# Tracing a nanobody's contacts with an HPr family protein

A methionine on a target helix, its flexible, sulfur-containing side chain surrounded by four binder residues, marked the site studied here. The target was an HPr family phosphocarrier protein from Lachnospiraceae, and the binder was a nanobody (VHH).

Target sequence: MKKRPKSRKDAENMISLPLKFDEVESVEEFVNMVKRLDYDVDVKIGQCVFDAKSLMSVLMIAGNPDAVVEAHTNDIEAFKKKFKDYLQ

Starting binder sequence: QVQLQESGGGLVQAGGSLRLSCAASGYTDGFDFMAWYRQAPGKEREFVAAIALDGSTEYADSVKGRFTISRDNAKNTVYLQMNSLKPEDTAVYYCAALTERRGVVRLYWGQGTQVTVSS

In silico complex, binder last:
Amino acid sequence: MKKRPKSRKDAENMISLPLKFDEVESVEEFVNMVKRLDYDVDVKIGQCVFDAKSLMSVLMIAGNPDAVVEAHTNDIEAFKKKFKDYLQ
Amino acid sequence: QVQLQESGGGLVQAGGSLRLSCAASGYTDGFDFMAWYRQAPGKEREFVAAIALDGSTEYADSVKGRFTISRDNAKNTVYLQMNSLKPEDTAVYYCAALTERRGVVRLYWGQGTQVTVSS
Repeated sequence: MKKRPKSRKDAENMISLPLKFDEVESVEEFVNMVKRLDYDVDVKIGQCVFDAKSLMSVLMIAGNPDAVVEAHTNDIEAFKKKFKDYLQ
Repeated sequence: QVQLQESGGGLVQAGGSLRLSCAASGYTDGFDFMAWYRQAPGKEREFVAAIALDGSTEYADSVKGRFTISRDNAKNTVYLQMNSLKPEDTAVYYCAALTERRGVVRLYWGQGTQVTVSS
């Protein structure tokens, strides 16, 4: 598992959203959707931060009830709408 | 068509050992990661261990020190050595293989092998 290098130029006032996968098979689609975004997305458990564009990183945390996602965008409502099936 | 086949599961007494194998067949150029997951009845499938192409490993906290993942890249095969087995290790164990090609990630699963640890 690789920690994400710090790079925070694109968004201010980021919001953590609860992340949930009903089936582990859904992680592939989620990661591919995130990889198409032109901004960074992180997954966090406590103080640990992982790159949501990394399939292995997301798979390792997919079952953790404390996992949250942070999208580095000023348009968080567009992110929520697109990813609603993966948010609690 | 990539296919993953697990073997080595079975019934064992608590404190015992088992070695799982997972062989990839079909057309492959190597996997960026190979991994083991497990699912106990009534529970979600959970991460157990992963190994990258370069040999680096990750383990779930619940298995550290007891389980060892390894791979044979020439055979596209991953192994899970399970020592000091406990009844809570009882689950179906699934092999997974992961690729990234042209910016697209793919995840392949095996059919699973049953591991039962009796007290």

All structures and outcomes below are computed predictions, plausible but never verified by measurement. Numbering runs sequentially along each chain rather than by an antibody scheme.

That methionine, target M56, formed a nonpolar patch with L55, L59 and M60. Another helical stretch of the target supplied V24, E25, E28, V31, N32 and K35. The binder met this surface with its framework and its three variable loops, CDR1 to CDR3. Each trial was made from, and compared with, the best design so far, called the parent sequence.

## Trial 1: E58→K and V105→I

Binder E58 in CDR2 lay against target M1 and M60. V105 in CDR3 touched target V31, K35 and L55, and its backbone hydrogen-bonded to N32. The E58→K, V105→I variant was predicted to be a far weaker binder than the parent sequence and was dropped. It could not be placed reliably on the target, and the charge reversal, the larger side chain or both may have been responsible.

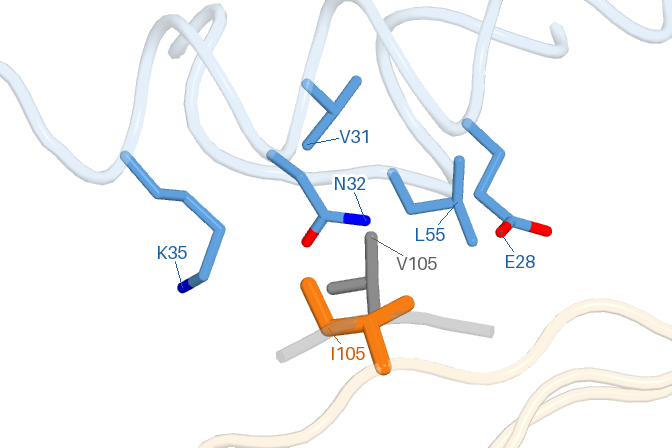
V105→I overlaid on the parent's pose, with the old side chain gray, the new one orange and target E28, V31, N32, K35 and L55 blue. The close-ups each come from a single predicted structure, whose polar contacts are dashed; the text counts only contacts that most of the models share.

## Trial 2: T99→L

Binder T99 in CDR3 had no consistent contact with the target. Scoring T99→L suggested essentially unchanged binding, so threonine stayed. Leucine found no partner either, which probably explains why the added nonpolar surface mattered so little.

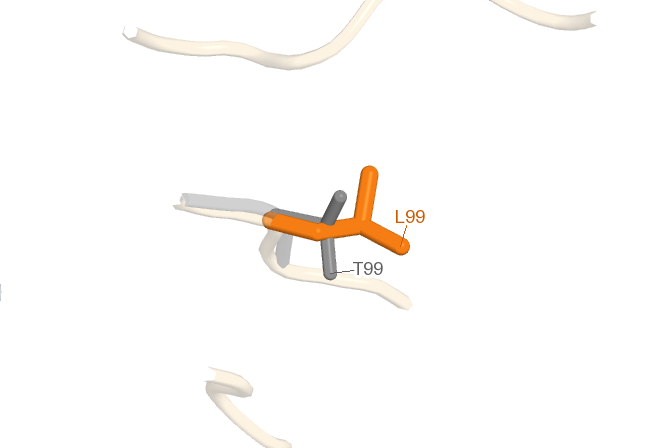
T99→L, with no target residue near enough to draw.

## Trial 3: L107→H

Binder L107 in CDR3 rested on target L59 and made a backbone hydrogen bond to target E28. Predicted affinity after L107→H was greatly reduced, and the change was discarded. No dependable binding geometry emerged. A flat, polar ring plausibly suited the neighboring target leucine less well than an aliphatic chain did.

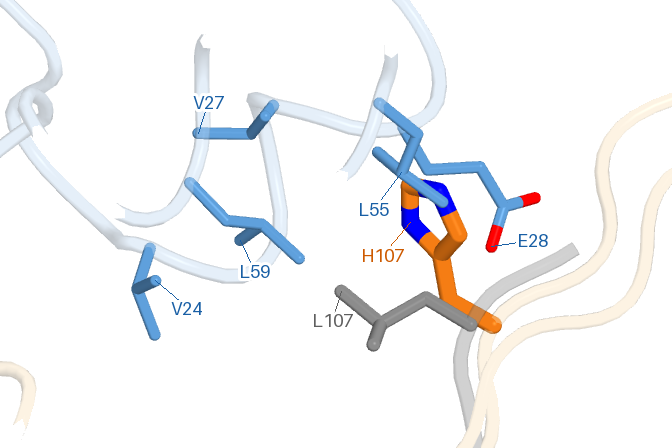
L107→H overlaid on the parent's pose, beside target V24, V27, E28, L55 and L59.

## Trial 4: L98→V and V105→L

In the binder's CDR3, L98 spanned target L55, M56 and L59, while V105 met V31, N32, K35 and L55. Computed against the parent sequence, the pair was strongly negative for binding and was not kept. The modelled complex was too uncertain to read. Shortening residue 98 could have left a gap, and lengthening residue 105 could have caused crowding, but neither change was tested alone.

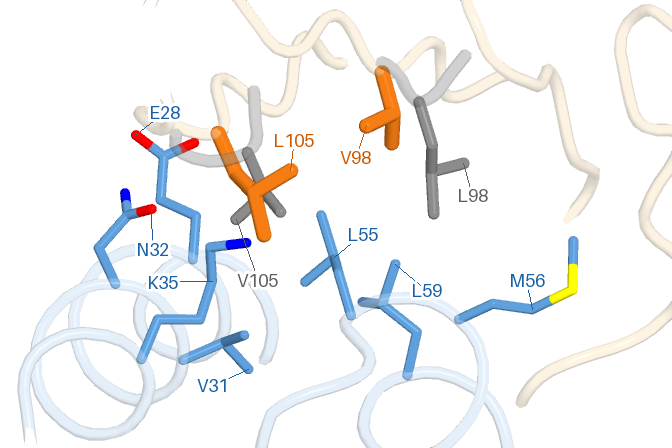
L98→V and V105→L among target E28, V31, N32, K35, L55, M56 and L59.

## Trial 5: L107→N

This change again replaced the binder leucine that touched target L59 and bonded through its backbone to E28. The L107→N variant was modelled as a much weaker binder, so leucine remained. The variant had no trustworthy placement. As with histidine, the likely cost was putting a polar group against nonpolar surface.

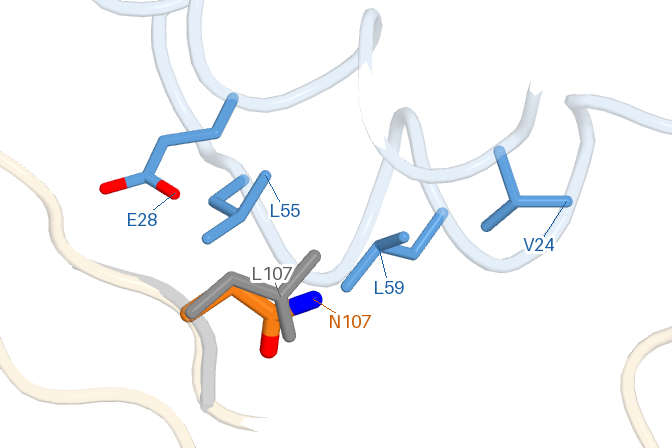
L107→N near target V24, E28, L55 and L59.

## Trial 6: L107→I

Binder L107, with the same contacts to target E28 and L59, was exchanged for its isomer. Scoring L107→I suggested better binding, and the change entered the parent sequence. Isoleucine preserved the hydrogen bond and the L59 contact while adding packing against target E28 and L55. Branching closer to the backbone apparently filled this space more fully while keeping it nonpolar.

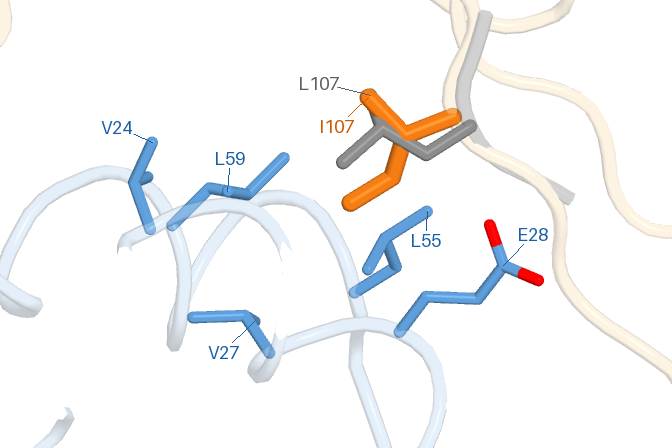
L107→I near target V24, V27, E28, L55 and L59.

## Trial 7: F33→W and I107→E

Binder F33 in CDR1 leaned on target M56, and I107 sat against target E28, L55 and L59. Expected affinity after the two changes was sharply reduced, and neither was carried forward. No reliable pose was found. Glutamate would have brought a negative charge beside the target's acidic E28 and two leucines, a plausible cause, although this trial did not separate the changes.

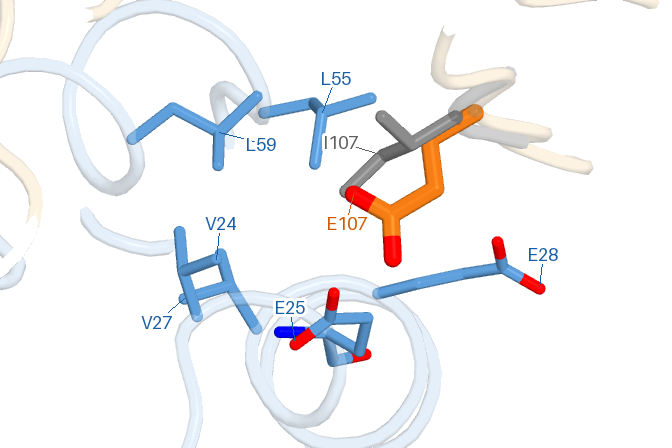
I107→E overlaid on the parent's pose, with target V24, E25, V27, E28, L55 and L59.

## Trial 8: V105→P

Binder V105 contacted target V31, K35 and L55 and made a backbone hydrogen bond to N32. The computed outcome of V105→P was strongly negative for binding, and valine stayed. Proline touched target N32, K35 and L55 but lost V31 and the hydrogen bond. Binder I107 also lost its bond to target E28, while binder E100 traded a salt bridge with target K35 for contacts with L55. Proline lacks an amide hydrogen and restricts the backbone, which probably disturbed this stretch of CDR3.

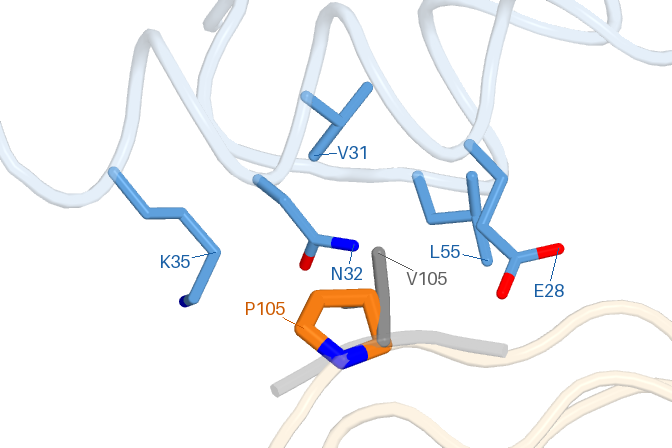
V105→P beside target E28, V31, N32, K35 and L55.

## Trial 9: L98→W and V104→L

Binder L98 covered target L55, M56 and L59, whereas V104, also in CDR3, only grazed target N32. The double variant was a weaker predicted binder than the parent sequence and was set aside. Tryptophan kept the same partners and L104 settled against N32, but binder E58 lost target M60 and binder E100 lost its salt bridge to target K35. Extra bulk at either position may have displaced those contacts.

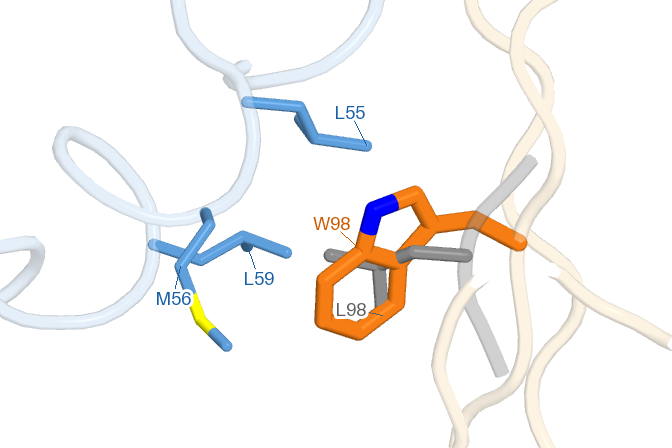
L98→W against target L55, M56 and L59.

## Trial 10: F33→I and E58→N

Binder F33 touched target M56, and E58 touched target M60. Scoring the pair suggested far poorer binding, so the parent sequence stood. I33 reached target L55, M56 and L59, and N58 met M56 and M60. Binder F47 and I107 gained target L59 and V27, respectively. However, binder F47 and L98 both lost M56, and I107 lost its hydrogen bond to target E28. The interface seemed to have shifted, with new contacts failing to replace the old.

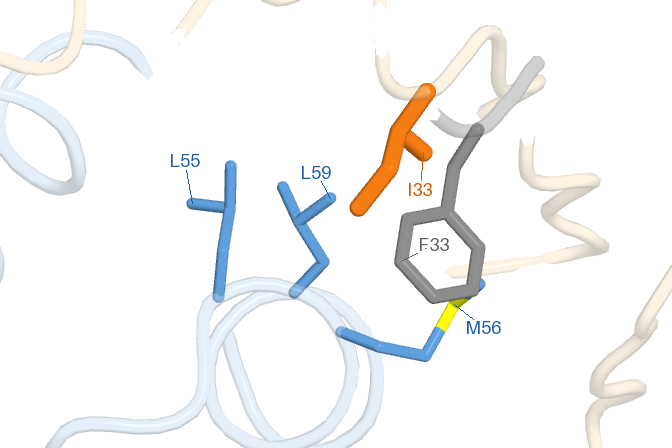
F33→I against target L55, M56 and L59.

## Trial 11: G103→E

Binder G103 in CDR3 only brushed target N32 and K35. Predicted affinity after G103→E improved, and the change joined the parent sequence. The new glutamate was just as peripheral, but binder E100 left target K35, packed against L55 and hydrogen-bonded to the backbone of L55 and M56. The benefit may therefore have been indirect, through loop shape or charge. A similar E100 shift had not rescued V105→P, where other hydrogen bonds were lost.

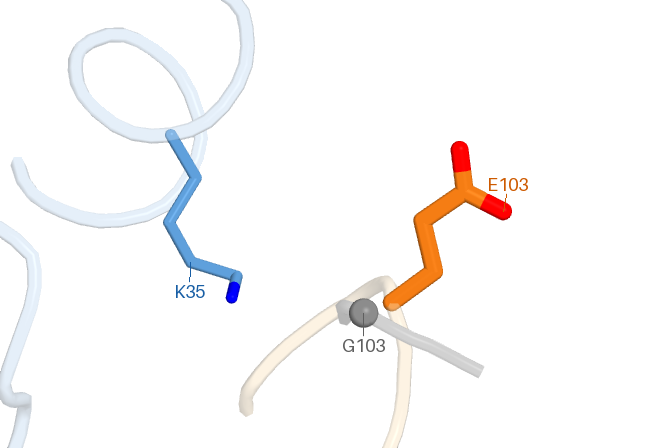
G103→E near target K35.

## Trial 12: T99→L

In the new parent sequence, binder T99 made glancing contact with target L55. The computed outcome of T99→L was about flat for binding, and it was not adopted. Leucine also only skimmed L55, again suggesting a minor role for this side chain.

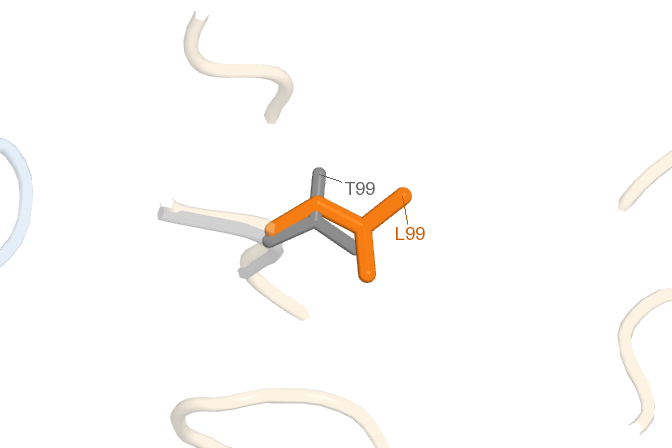
T99→L, with no target residue within drawing range.

## Trial 13: E100→L

Binder E100 in CDR3 lay against target L55 and hydrogen-bonded to the backbone of L55 and M56. The E100→L variant was predicted to bind far more weakly and was rejected. It gave no credible bound arrangement. A leucine side chain cannot accept hydrogen bonds, so the position probably needed a polar partner for the target backbone despite the nonpolar side chains nearby.

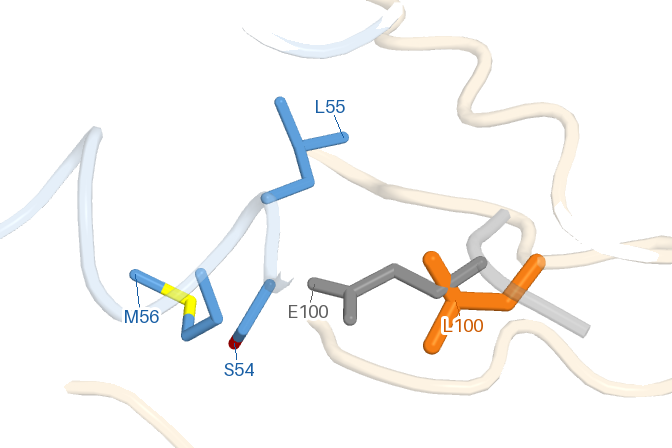
E100→L overlaid on the parent's pose, beside target S54, L55 and M56.

## Trial 14: E58→N

Binder E58 rested against target M1 and M60. Scoring E58→N alone suggested poorer binding, and glutamate was retained. Asparagine kept only M60, and binder framework residue Y37 lost its hydrogen bond to the backbone of target L59. The shorter side chain may have supported this edge of the interface less well.

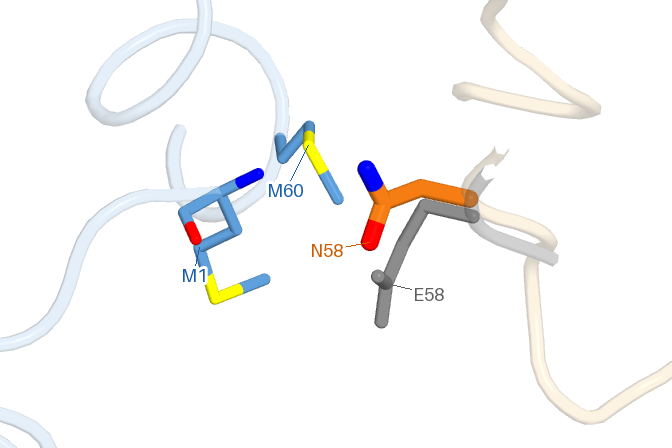
E58→N with target M1 and M60.

## Trial 15: F33→Q

Binder F33 now touched both target M1 and M56. Modelled affinity after F33→Q was reduced, and the change was dropped. Glutamine held only M56, and binder Y37 stopped packing against target L59. Binder E100 regained its salt bridge to target K35 and lost its L55 contacts. Aromatic rings pair well with methionine, and a flexible amide was probably a poor substitute.

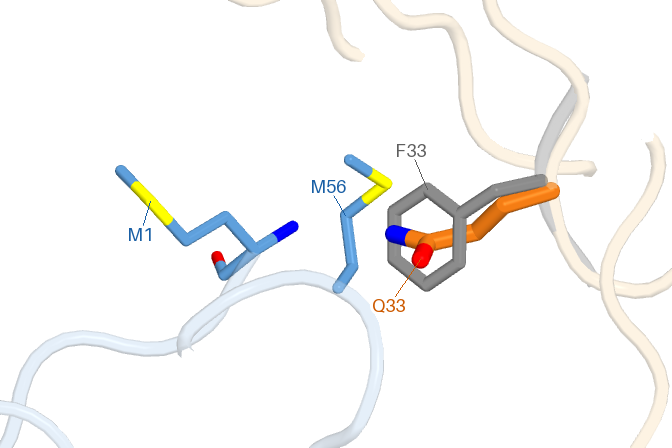
F33→Q with target M1 and M56.

## Trial 16: A50→D

Binder A50 in CDR2 was tucked against target M56. Computed against the parent sequence, A50→D was heavily negative for binding, so alanine stayed. New contacts could not be assigned with confidence. Aspartate likely forced both bulk and a poorly solvated charge against the methionine.

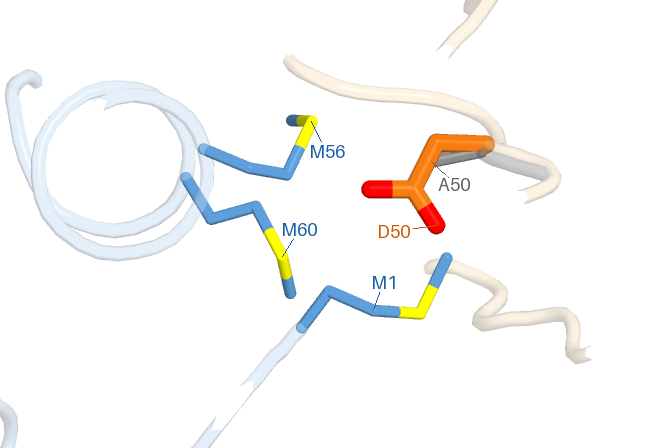
A50→D overlaid on the parent's pose, with target M1, M56 and M60.

## Trial 17: F33→W and R102→Y

Binder F33 contacted target M1 and M56, while R102 in CDR3 scarcely reached target K35. The F33→W, R102→Y variant was a stronger predicted binder and became the parent sequence. W33 kept only M56, Y102 remained marginal, and binder R106 lost a salt bridge to target E28, so the contacts did not explain the gain. A broader ring over M56 or less positive charge near K35 might have helped, but neither was isolated. The result did point toward I107→E as the main liability in trial 7.

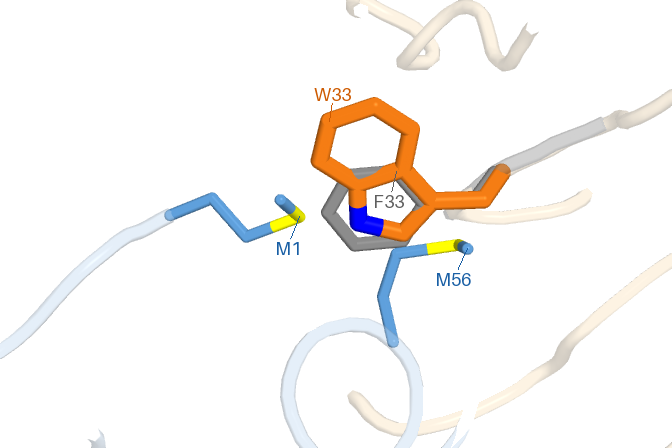
F33→W with target M1 and M56.

## Trial 18: G30→S

Binder G30 in CDR1 made no lasting contact with the target. Scoring G30→S suggested roughly unchanged binding, and glycine stayed. Serine made none either, consistent with a position outside the interface.

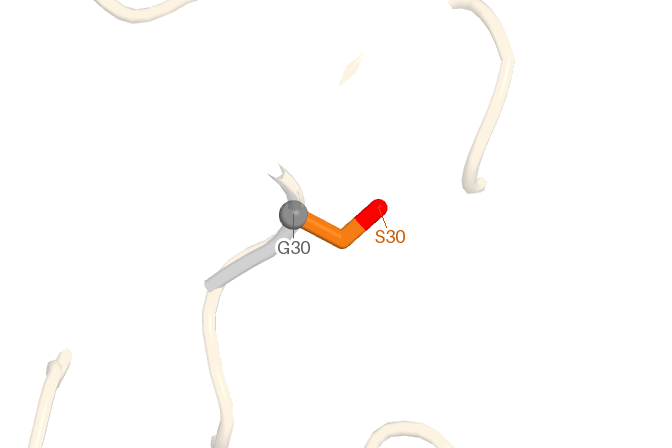
G30→S, with no target residue close enough to show.

## The final design

The best design came from trial 17 and carried F33→W, R102→Y, G103→E and L107→I. It was predicted to bind far better than the starting nanobody, and its interface was modelled with confidence.

Final binder sequence: QVQLQESGGGLVQAGGSLRLSCAASGYTDGFDWMAWYRQAPGKEREFVAAIALDGSTEYADSVKGRFTISRDNAKNTVYLQMNSLKPEDTAVYYCAALTERYEVVRIYWGQGTQVTVSS

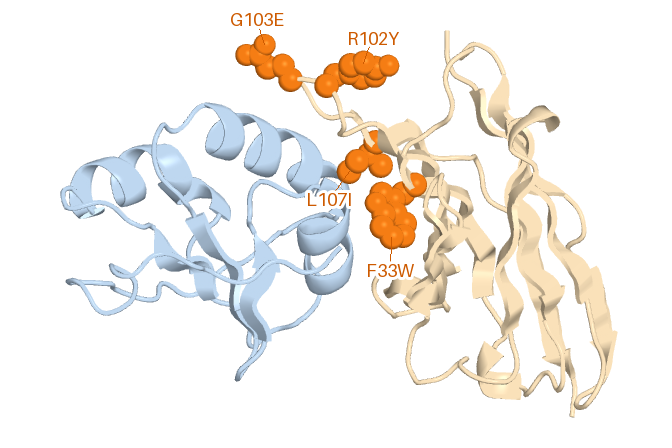
The final complex, with the target pale blue, the binder pale orange and side chains that differ from the start as orange spheres.

## What this target wants from a binder

The predictions favored a nonpolar enclosure for target M56, built from an aromatic residue at binder position 33, F47, a small A50 and L98. In the binder's framework, Y37 held target L59, while R45 and W109 covered target V24, though no framework position was varied. Beside target M60, binder position 58 fared better with glutamate than asparagine.

In the binder's CDR3, the predictions favored isoleucine at 107 and valine at 105, with their backbone hydrogen bonds to target E28 and N32 intact. They also favored glutamate at 100 to bond to the backbone of target L55 and M56, and glutamate at 103, perhaps to position the loop. Tyrosine at 102 was supported only together with W33, and the changes tried at 30 and 99 made little difference.

The changes to avoid, by these predictions, were polar or charged side chains at binder position 107, aspartate at 50, glutamine at 33, leucine at 100 and proline at 105. Resizing L98 or enlarging V105 also looked unfavorable, although that evidence came only from paired changes.